# Designing a minibinder for a Lactobacillaceae RNase H type-1 domain-containing protein

Target sequence: MIKIYTDAAVRPIDQQASAGCVIVTDQQQYQLKTALGPMDNHQAEFAAAIWGFEQLQTFQLPPQIVMFYTDSRLVSDAITKNYSHHYAQQLALLNNQLDRFDPVVVQWIPDRDNQGAHHLALQALS

Starting binder: RLRISGELFDFLLSAVIRNGARPDEFEEVFKKAVSSSEEFRGVSDEEIRDAVEIIKLYFKEQQ

Predicted complex (target, then binder):
């Protein structure tokens, strides 16, 4: 079983965004971060999820359950309902990544339970 | 494509544990569990079949 946590951070003054990602496998824990460029906070949450799953795919792990954790209700609802009124394009890109993994369980979690990914995103923002 | 929400996964996994269900009993147990839940009674038969597959795989990974 793989656990993947994603989060984004957006700097208010210039809308610069970043992503943080924690991947937990049976063998080890990966702590990843990147700059994303300028975008709003909802775009950033989708971009962080897309980027996190891109990184996971590069690990070429054996097929297994992926538990995806996000503190974005917008992202989790979009996946569960397979619909987003304003972020359909971002959802389509995220679905392309998720479709590489079978199965994926998507769990919303509060911010306080996603501090690892959040701190990584903040580190990449500076 | 096999996906379910973590809330449904936890709910149905709890139902397996409470009933001591074997894998060939999961579909029946899940149908009963969702039908008695206000939160999950709208879950489709397709979602139940997906949940059966996911939870079977979960137990295989625990071996």
């Amino acid at each position: 079983m793989i656990k993947i946590y994603t989060d984004a951070a957006v700097r208010p003054i210039d809308q610069q965004a970043s992503a943080g990602c924690v991947i937990v496998t049976d063998q080890q824990q990966y702590q990843l971060k990147t700059a994303l460029g300028p975008m709003d906070n909802h775009q950033a949450e989708f971009a962080a999820a897309i980027w996190g799953f891109e990184q996971l795919q590069t690990f070429q792990l054996p097929p297994q359950i992926v538990m995806f954790y996000t503190d974005s209700r917008l992202v989790s609802d979009a996946i569960t309902k397979n619909y987003s009124h304003h972020y359909a394009q971002q959802l389509a890109l995220l679905n392309n990544q998720l479709d590489r993994f079978d199965p994926v369980v998507v769990q919303w979690i509060p911010d306080r339970d996603n501090q690892g990914a959040h701190h990584l995103a903040l580190q990449a923002l500076s | 494509r096999l996906r379910i929400s973590g809330e449904l996964f936890d709910f149905l996994l709890s139902a397996v544990i409470r009933n001591g269900a074997r894998p060939d009993e999961f579909e029946e147990v899940f149908k009963k569990a969702v039908s008695s839940s206000e939160e999950f009674r709208g879950v489709s038969d397709e979602e139940i079949r997906d949940a059966v597959e996911i939870i079977k795989l979960y137990f295989k990974e625990q071996q």

Every structure here, and every gain, loss or tie, was computed rather than measured.

## S35A

S35A left the modelled interaction about the same. Binder position 35, in helix 2, made no lasting target contact as serine or alanine, so the lost hydroxyl probably mattered little. The starting design remained the baseline.

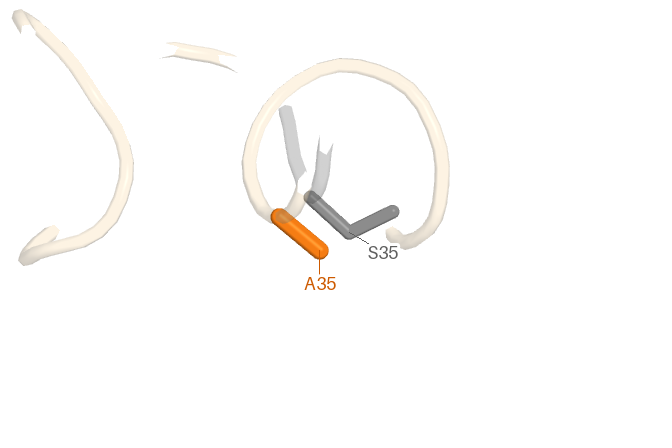
S35A, with the old side chain gray and the new one orange; target residues, blue in these close-ups, are too distant to appear. Only one of the repeated predictions is pictured each time, with dashes for its possible hydrogen bonds; a bond that most other predictions lack is treated as absent in the text.

## E61L

With E61L, the modelled interaction got much weaker. In helix 3, the binder's E61 had hydrogen-bonded to the backbone of target M1 and I65 while resting against Q64 and I65. Leucine cannot make those side-chain bonds, which may be why the variant could not be placed reliably on the target.

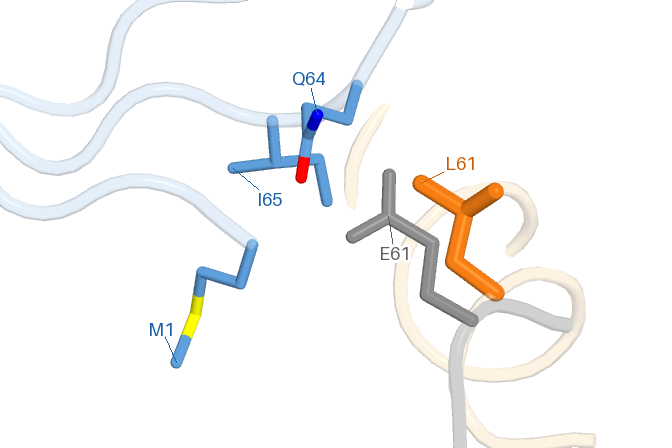
E61L beside target M1, Q64 and I65.

## L2V/I4P/F9L/E61R

L2V/I4P/F9L/E61R came out far behind in the prediction, with no dependable binding position. In the baseline, binder L2 and I4 in strand 1 made backbone hydrogen bonds with target V104 and V106, and F9 in helix 1 lay against target M67 and V105. Proline lacks a backbone NH for strand pairing, leucine removes the aromatic ring, and arginine reverses the charge at 61. No single change could be blamed.

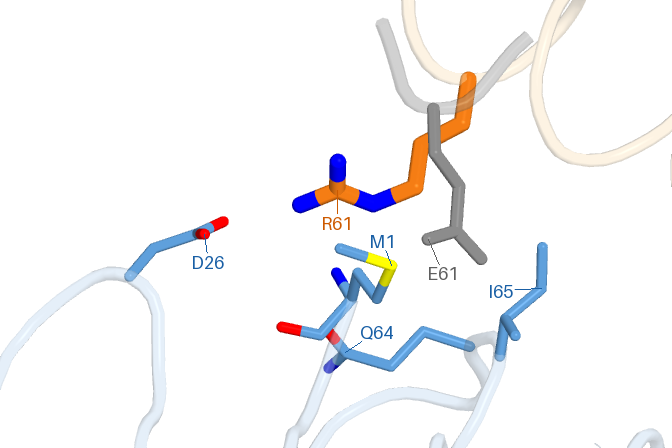
E61R near target M1, D26, Q64 and I65, with the variant laid onto the baseline's pose.

## R1Q/R3Q/E7N/L57R

R1Q/R3Q/E7N/L57R was predicted to bind much worse. Binder R1 and R3 lost their salt bridges to target D99, and E7 lost its bridge to target R73. The binder's Q3 only grazed the target, whereas R3 had hydrogen-bonded to N95 and leaned on L98.

There were new contacts: binder Q1 bonded to the backbone of target L98 and F101, and R57 gave up target P103 but formed a salt bridge with D102. These apparently did not make up for the losses.

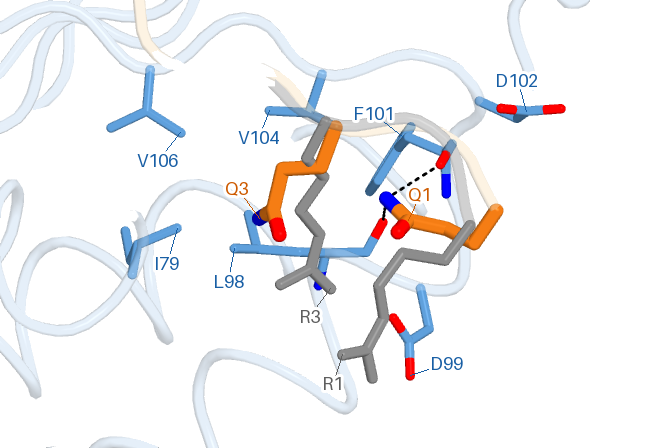
R1Q and R3Q near target I79, L98, D99, F101 and D102.

## E61T

E61T made the modelled interaction far weaker. The binder's threonine kept no consistent target contact. Although it can hydrogen-bond, it is uncharged and probably too short to reach the backbone of target M1 and I65.

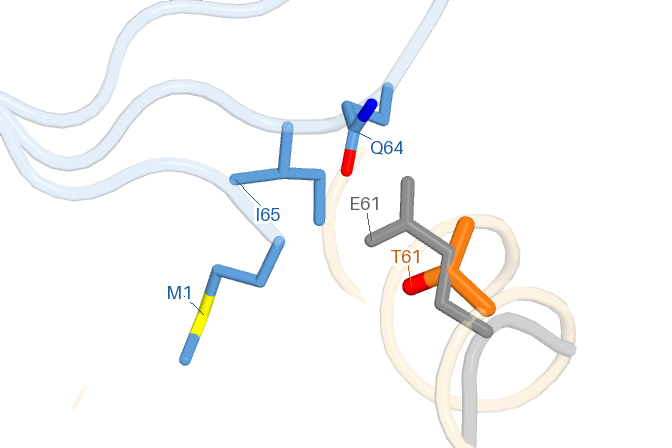
E61T with target M1, Q64 and I65.

## Y58F

Y58F finished level with the baseline in the prediction and was not kept. Either ring at this helix 3 position sat against target M1 and I65, suggesting that the tyrosine hydroxyl added little.

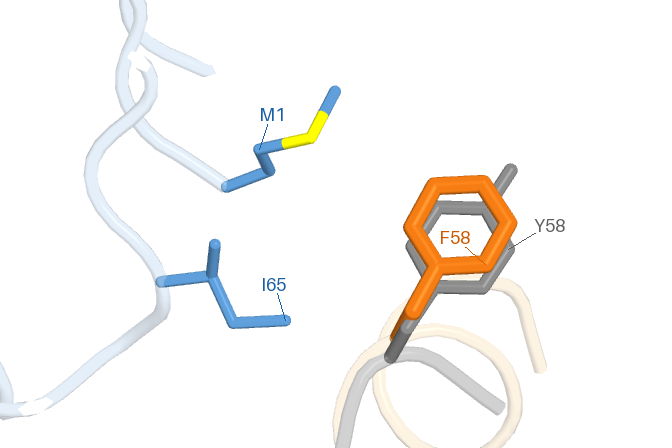
Y58F next to target M1 and I65.

## E61K

For E61K, predicted binding was far worse, and the complex had no trustworthy arrangement. Lysine is long enough, but it donates hydrogen bonds where the binder's glutamate accepted them, a likely mismatch with the backbone NH groups of target M1 and I65.

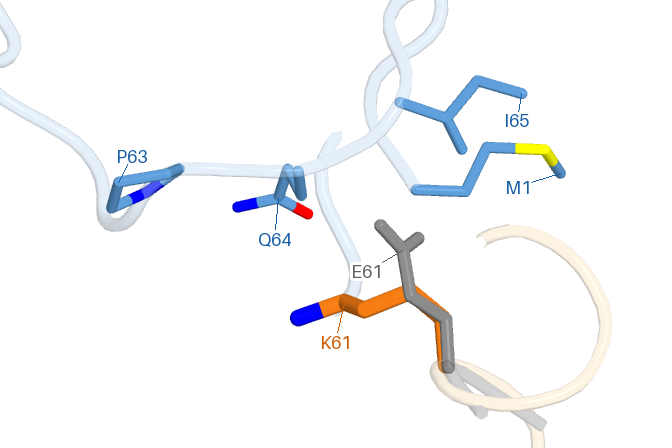
E61K near target M1, P63, Q64 and I65.

## E61A

E61A came out behind in the prediction. Alanine only brushed target M1 and I65, and other contacts went too: binder R3 to the backbone of target N95, I4 to target V106, and L57 to target I65. Binder D10 gained a hydrogen bond to target Q107. The spread of losses suggested that E61 helped seat the whole binder, though why alanine cost less than the earlier replacements was unclear.

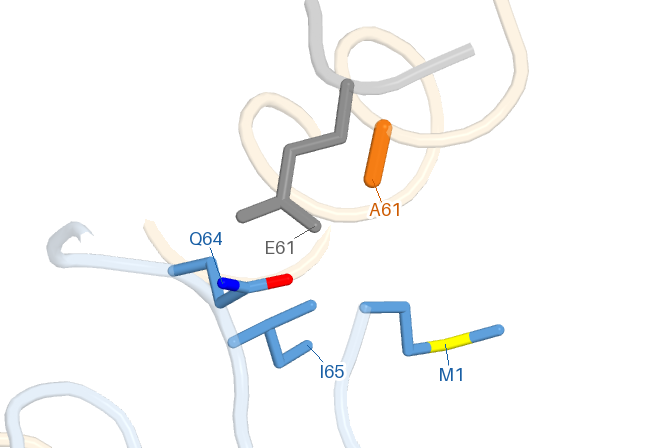
E61A facing target M1, Q64 and I65.

## I4L

With I4L, the modelled interaction got stronger. The binder's isoleucine had made backbone hydrogen bonds only with target V106, while leucine paired with both V104 and V106. Moving the side-chain branch away from the backbone may have let strand 1 settle better along the target's strand. Binder L2 stopped resting against target D102, but I4L became the baseline.

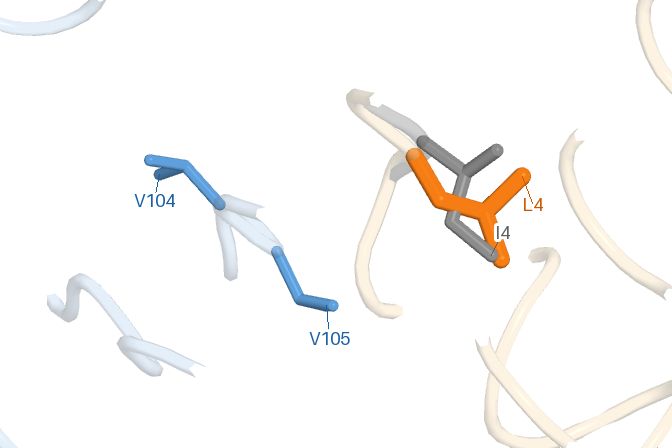
I4L alongside target V104 and V105.

## R1K/L2F/E7L/E61Q

R1K/L2F/E7L/E61Q was predicted to bind far worse and could not be positioned with confidence. Binder R1 had formed a salt bridge with target D99, L2 had covered target P103, and E7 had only skimmed the target in this baseline. Glutamine keeps the length of binder E61 without its charge. Earlier results made that change a suspect, but the bulkier F2 or the other changes could also have contributed.

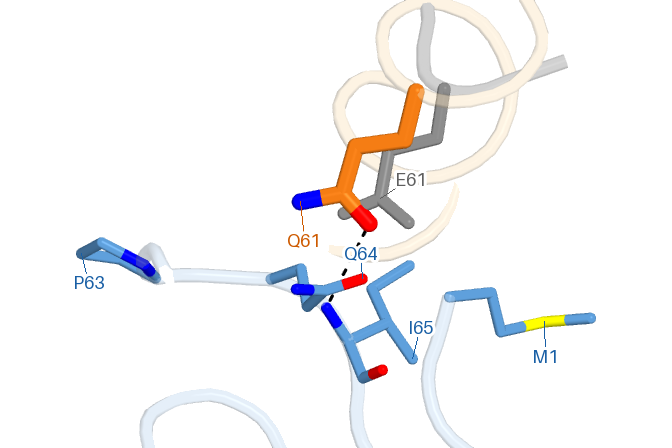
E61Q near target M1, P63, Q64 and I65.

## L57F

L57F weakened the modelled interaction. In helix 3, phenylalanine kept leucine's contacts with target I65 and P103 and added Q64. However, binder F9 lost target M67, and binder Y58 lost target M1. The larger ring may have pushed neighboring parts of the interface apart.

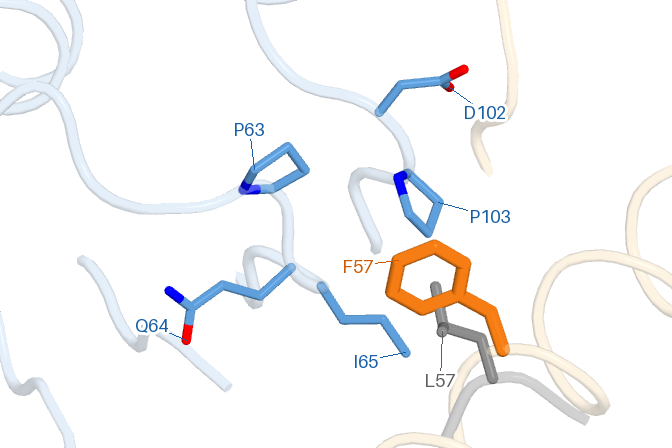
L57F among target P63, Q64, I65, D102 and P103.

## G6N

G6N fell far behind in the prediction, leaving the binding position uncertain. Binder G6, at the start of helix 1, had made a backbone hydrogen bond with target V106. Glycine's lack of a side chain probably allowed a close approach or a backbone shape that asparagine could not match.

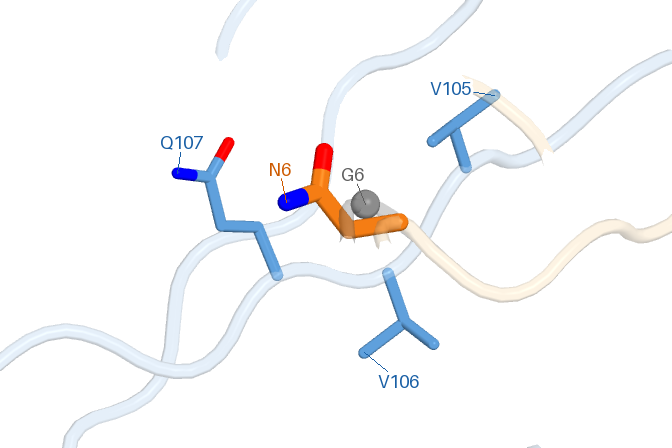
G6N beside target V105, V106 and Q107.

## S5D

S5D was predicted to bind better and became the baseline. Both serine and aspartate at this strand 1 position only lightly touched target T80, V105 and V106. Meanwhile, binder R1 traded its salt bridge with target D99 for a hydrogen bond to that residue's backbone. The contacts did not explain the gain, although aspartate just before a helix can stabilize its first turn.

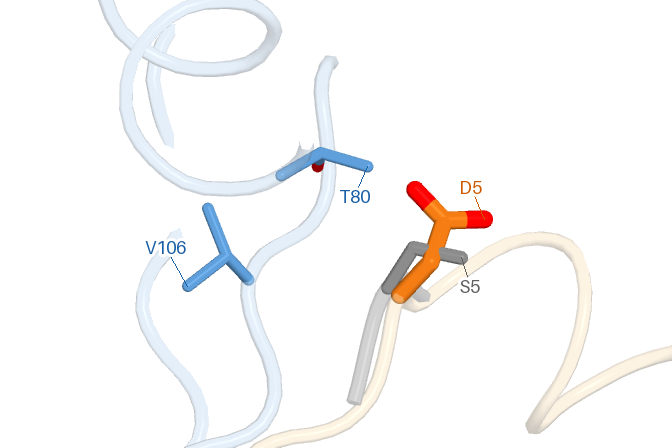
S5D near target T80 and V106.

## E28A

E28A made no appreciable difference to predicted binding and was not carried forward. Like binder position 35, this helix 2 site had no persistent target contact before or after the change.

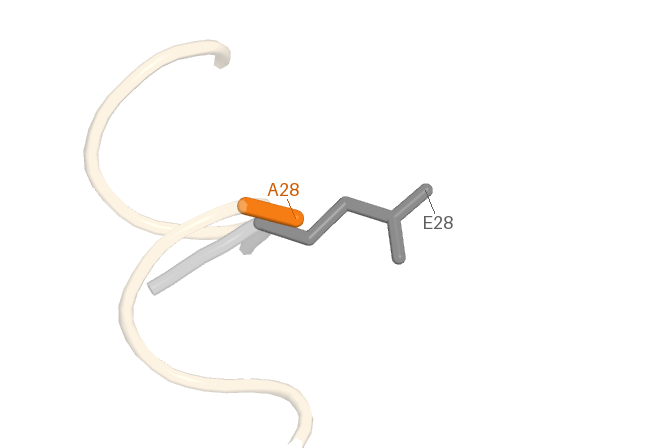
E28A, with no target residue close enough to be drawn.

## L4E

The L4E variant had a much weaker modelled interaction and no reliable placement. Binder L4 had paired through its backbone with target V104 and V106. Glutamate could make the same bonds in principle, so the likelier problem was a charge in a nonpolar setting, disturbing either the interface or the binder's own fold.

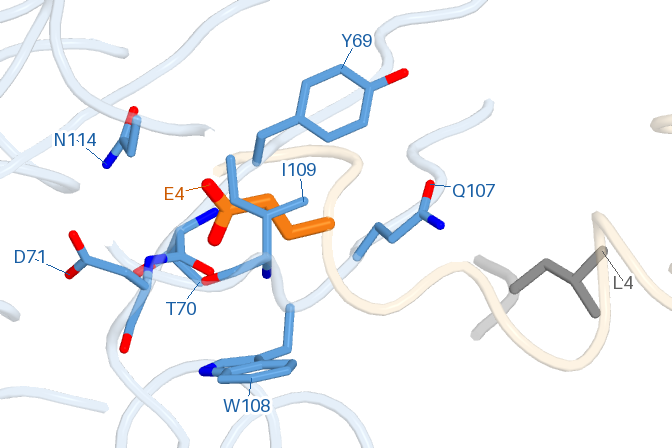
L4E near target Y69, Q107, W108 and I109, with the variant laid onto the baseline's pose.

## R1K/L2I/E7D/I54V

R1K/L2I/E7D/I54V came out ahead in the prediction, and all four changes entered the baseline. Binder K1 still rested on target D99, but without arginine's hydrogen bond or its contact with D102. Binder I2 kept its backbone bonds to target D102 and V104, and both I2 and V54, in helix 3, stayed against target P103.

Binder D7 hydrogen-bonded to target Q107, replacing the salt bridge E7 had made with R73 in the preceding baseline, and binder R3 settled against target N95. Each change preserved its side chain's general chemistry, and none could be credited alone.

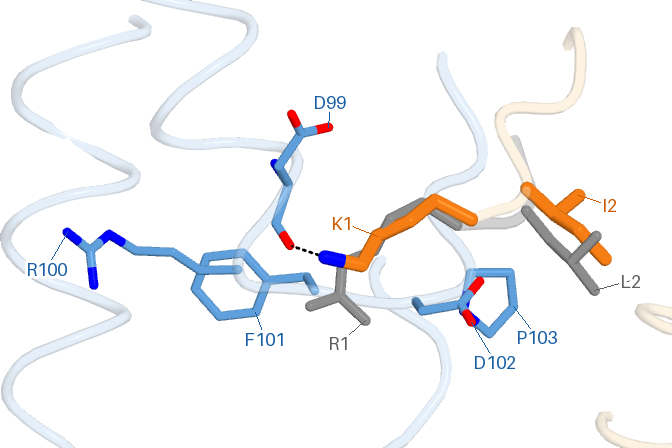
R1K and L2I beside target D99, R100, F101, D102 and P103.

## D5Y/F9I/V54R/Y58I

With D5Y/F9I/V54R/Y58I, the binder was predicted to bind much worse, and no convincing complex emerged. The changes replaced the small D5 with a bulky ring, removed the rings facing target M67, V105 and M1, and put a long, charged side chain where V54 had met target P103. Any of these could have spoiled the fit.

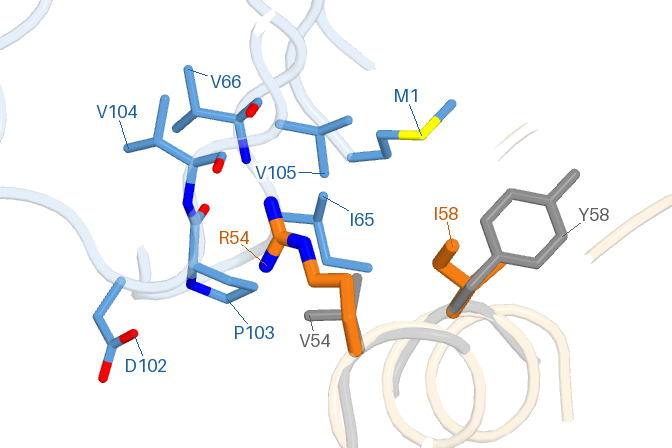
V54R and Y58I near target M1, I65, D102 and P103, with the variant laid onto the baseline's pose.

## I2V

I2V tied with the baseline in the prediction and was not adopted. The binder's valine preserved the backbone bonds to target D102 and V104 and the contact with P103, so the smaller branched side chain seemed sufficient.

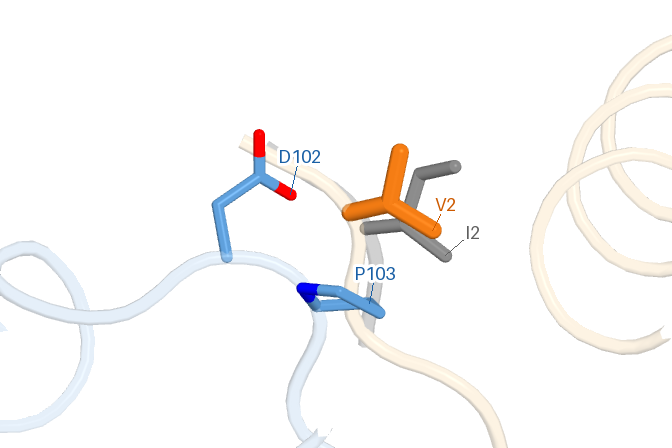
I2V against target D102 and P103.

## The final design and what the predictions favor

The best design carried R1K/L2I/I4L/S5D/E7D/I54V. It was predicted to bind far better than the start, with a confidently modelled interface.

Final binder: KIRLDGDLFDFLLSAVIRNGARPDEFEEVFKKAVSSSEEFRGVSDEEIRDAVEVIKLYFKEQQ

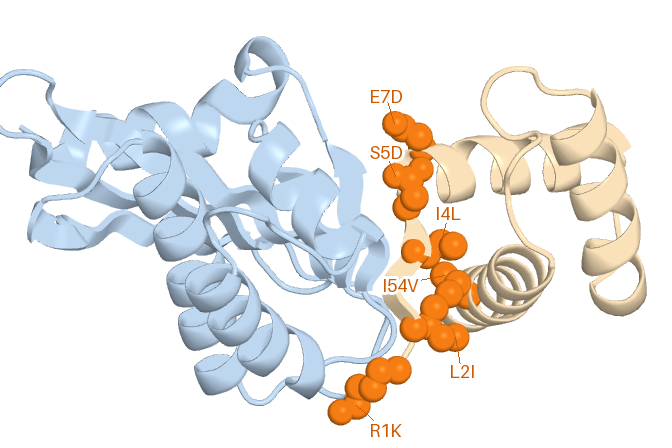
The whole final complex, with the target pale blue, the binder pale orange and the side chains that differ from the start as orange spheres.

The predictions favor a binder that pairs its backbone with target V104 and V106, using positions 2, 4 and 6. That means a branched aliphatic residue at 2, leucine at 4 and glycine at 6, with aspartate preferred over serine at 5. Glutamate at 4 and asparagine at 6 are changes to avoid.

They also strongly favor glutamate at binder position 61, reaching the backbone of target M1 and I65. Every replacement tested alone lost ground, whether small, polar, hydrophobic or positive.

Between these anchors, the favored design covers the target's nonpolar surface with binder F9 on M67 and V105, V54 on P103, and L57 on I65 and P103. Extra bulk at 57 is best avoided, while either tyrosine or phenylalanine suits position 58 against target M1.

Around the edge, the best model places binder K1 and R3 by target D99, with R3 also holding N95 and L98, and bonds binder D7 and D10 to target Q107. These preferences are less certain because none was tested alone. Binder positions 28 and 35 accepted alanine but offered no predicted gain.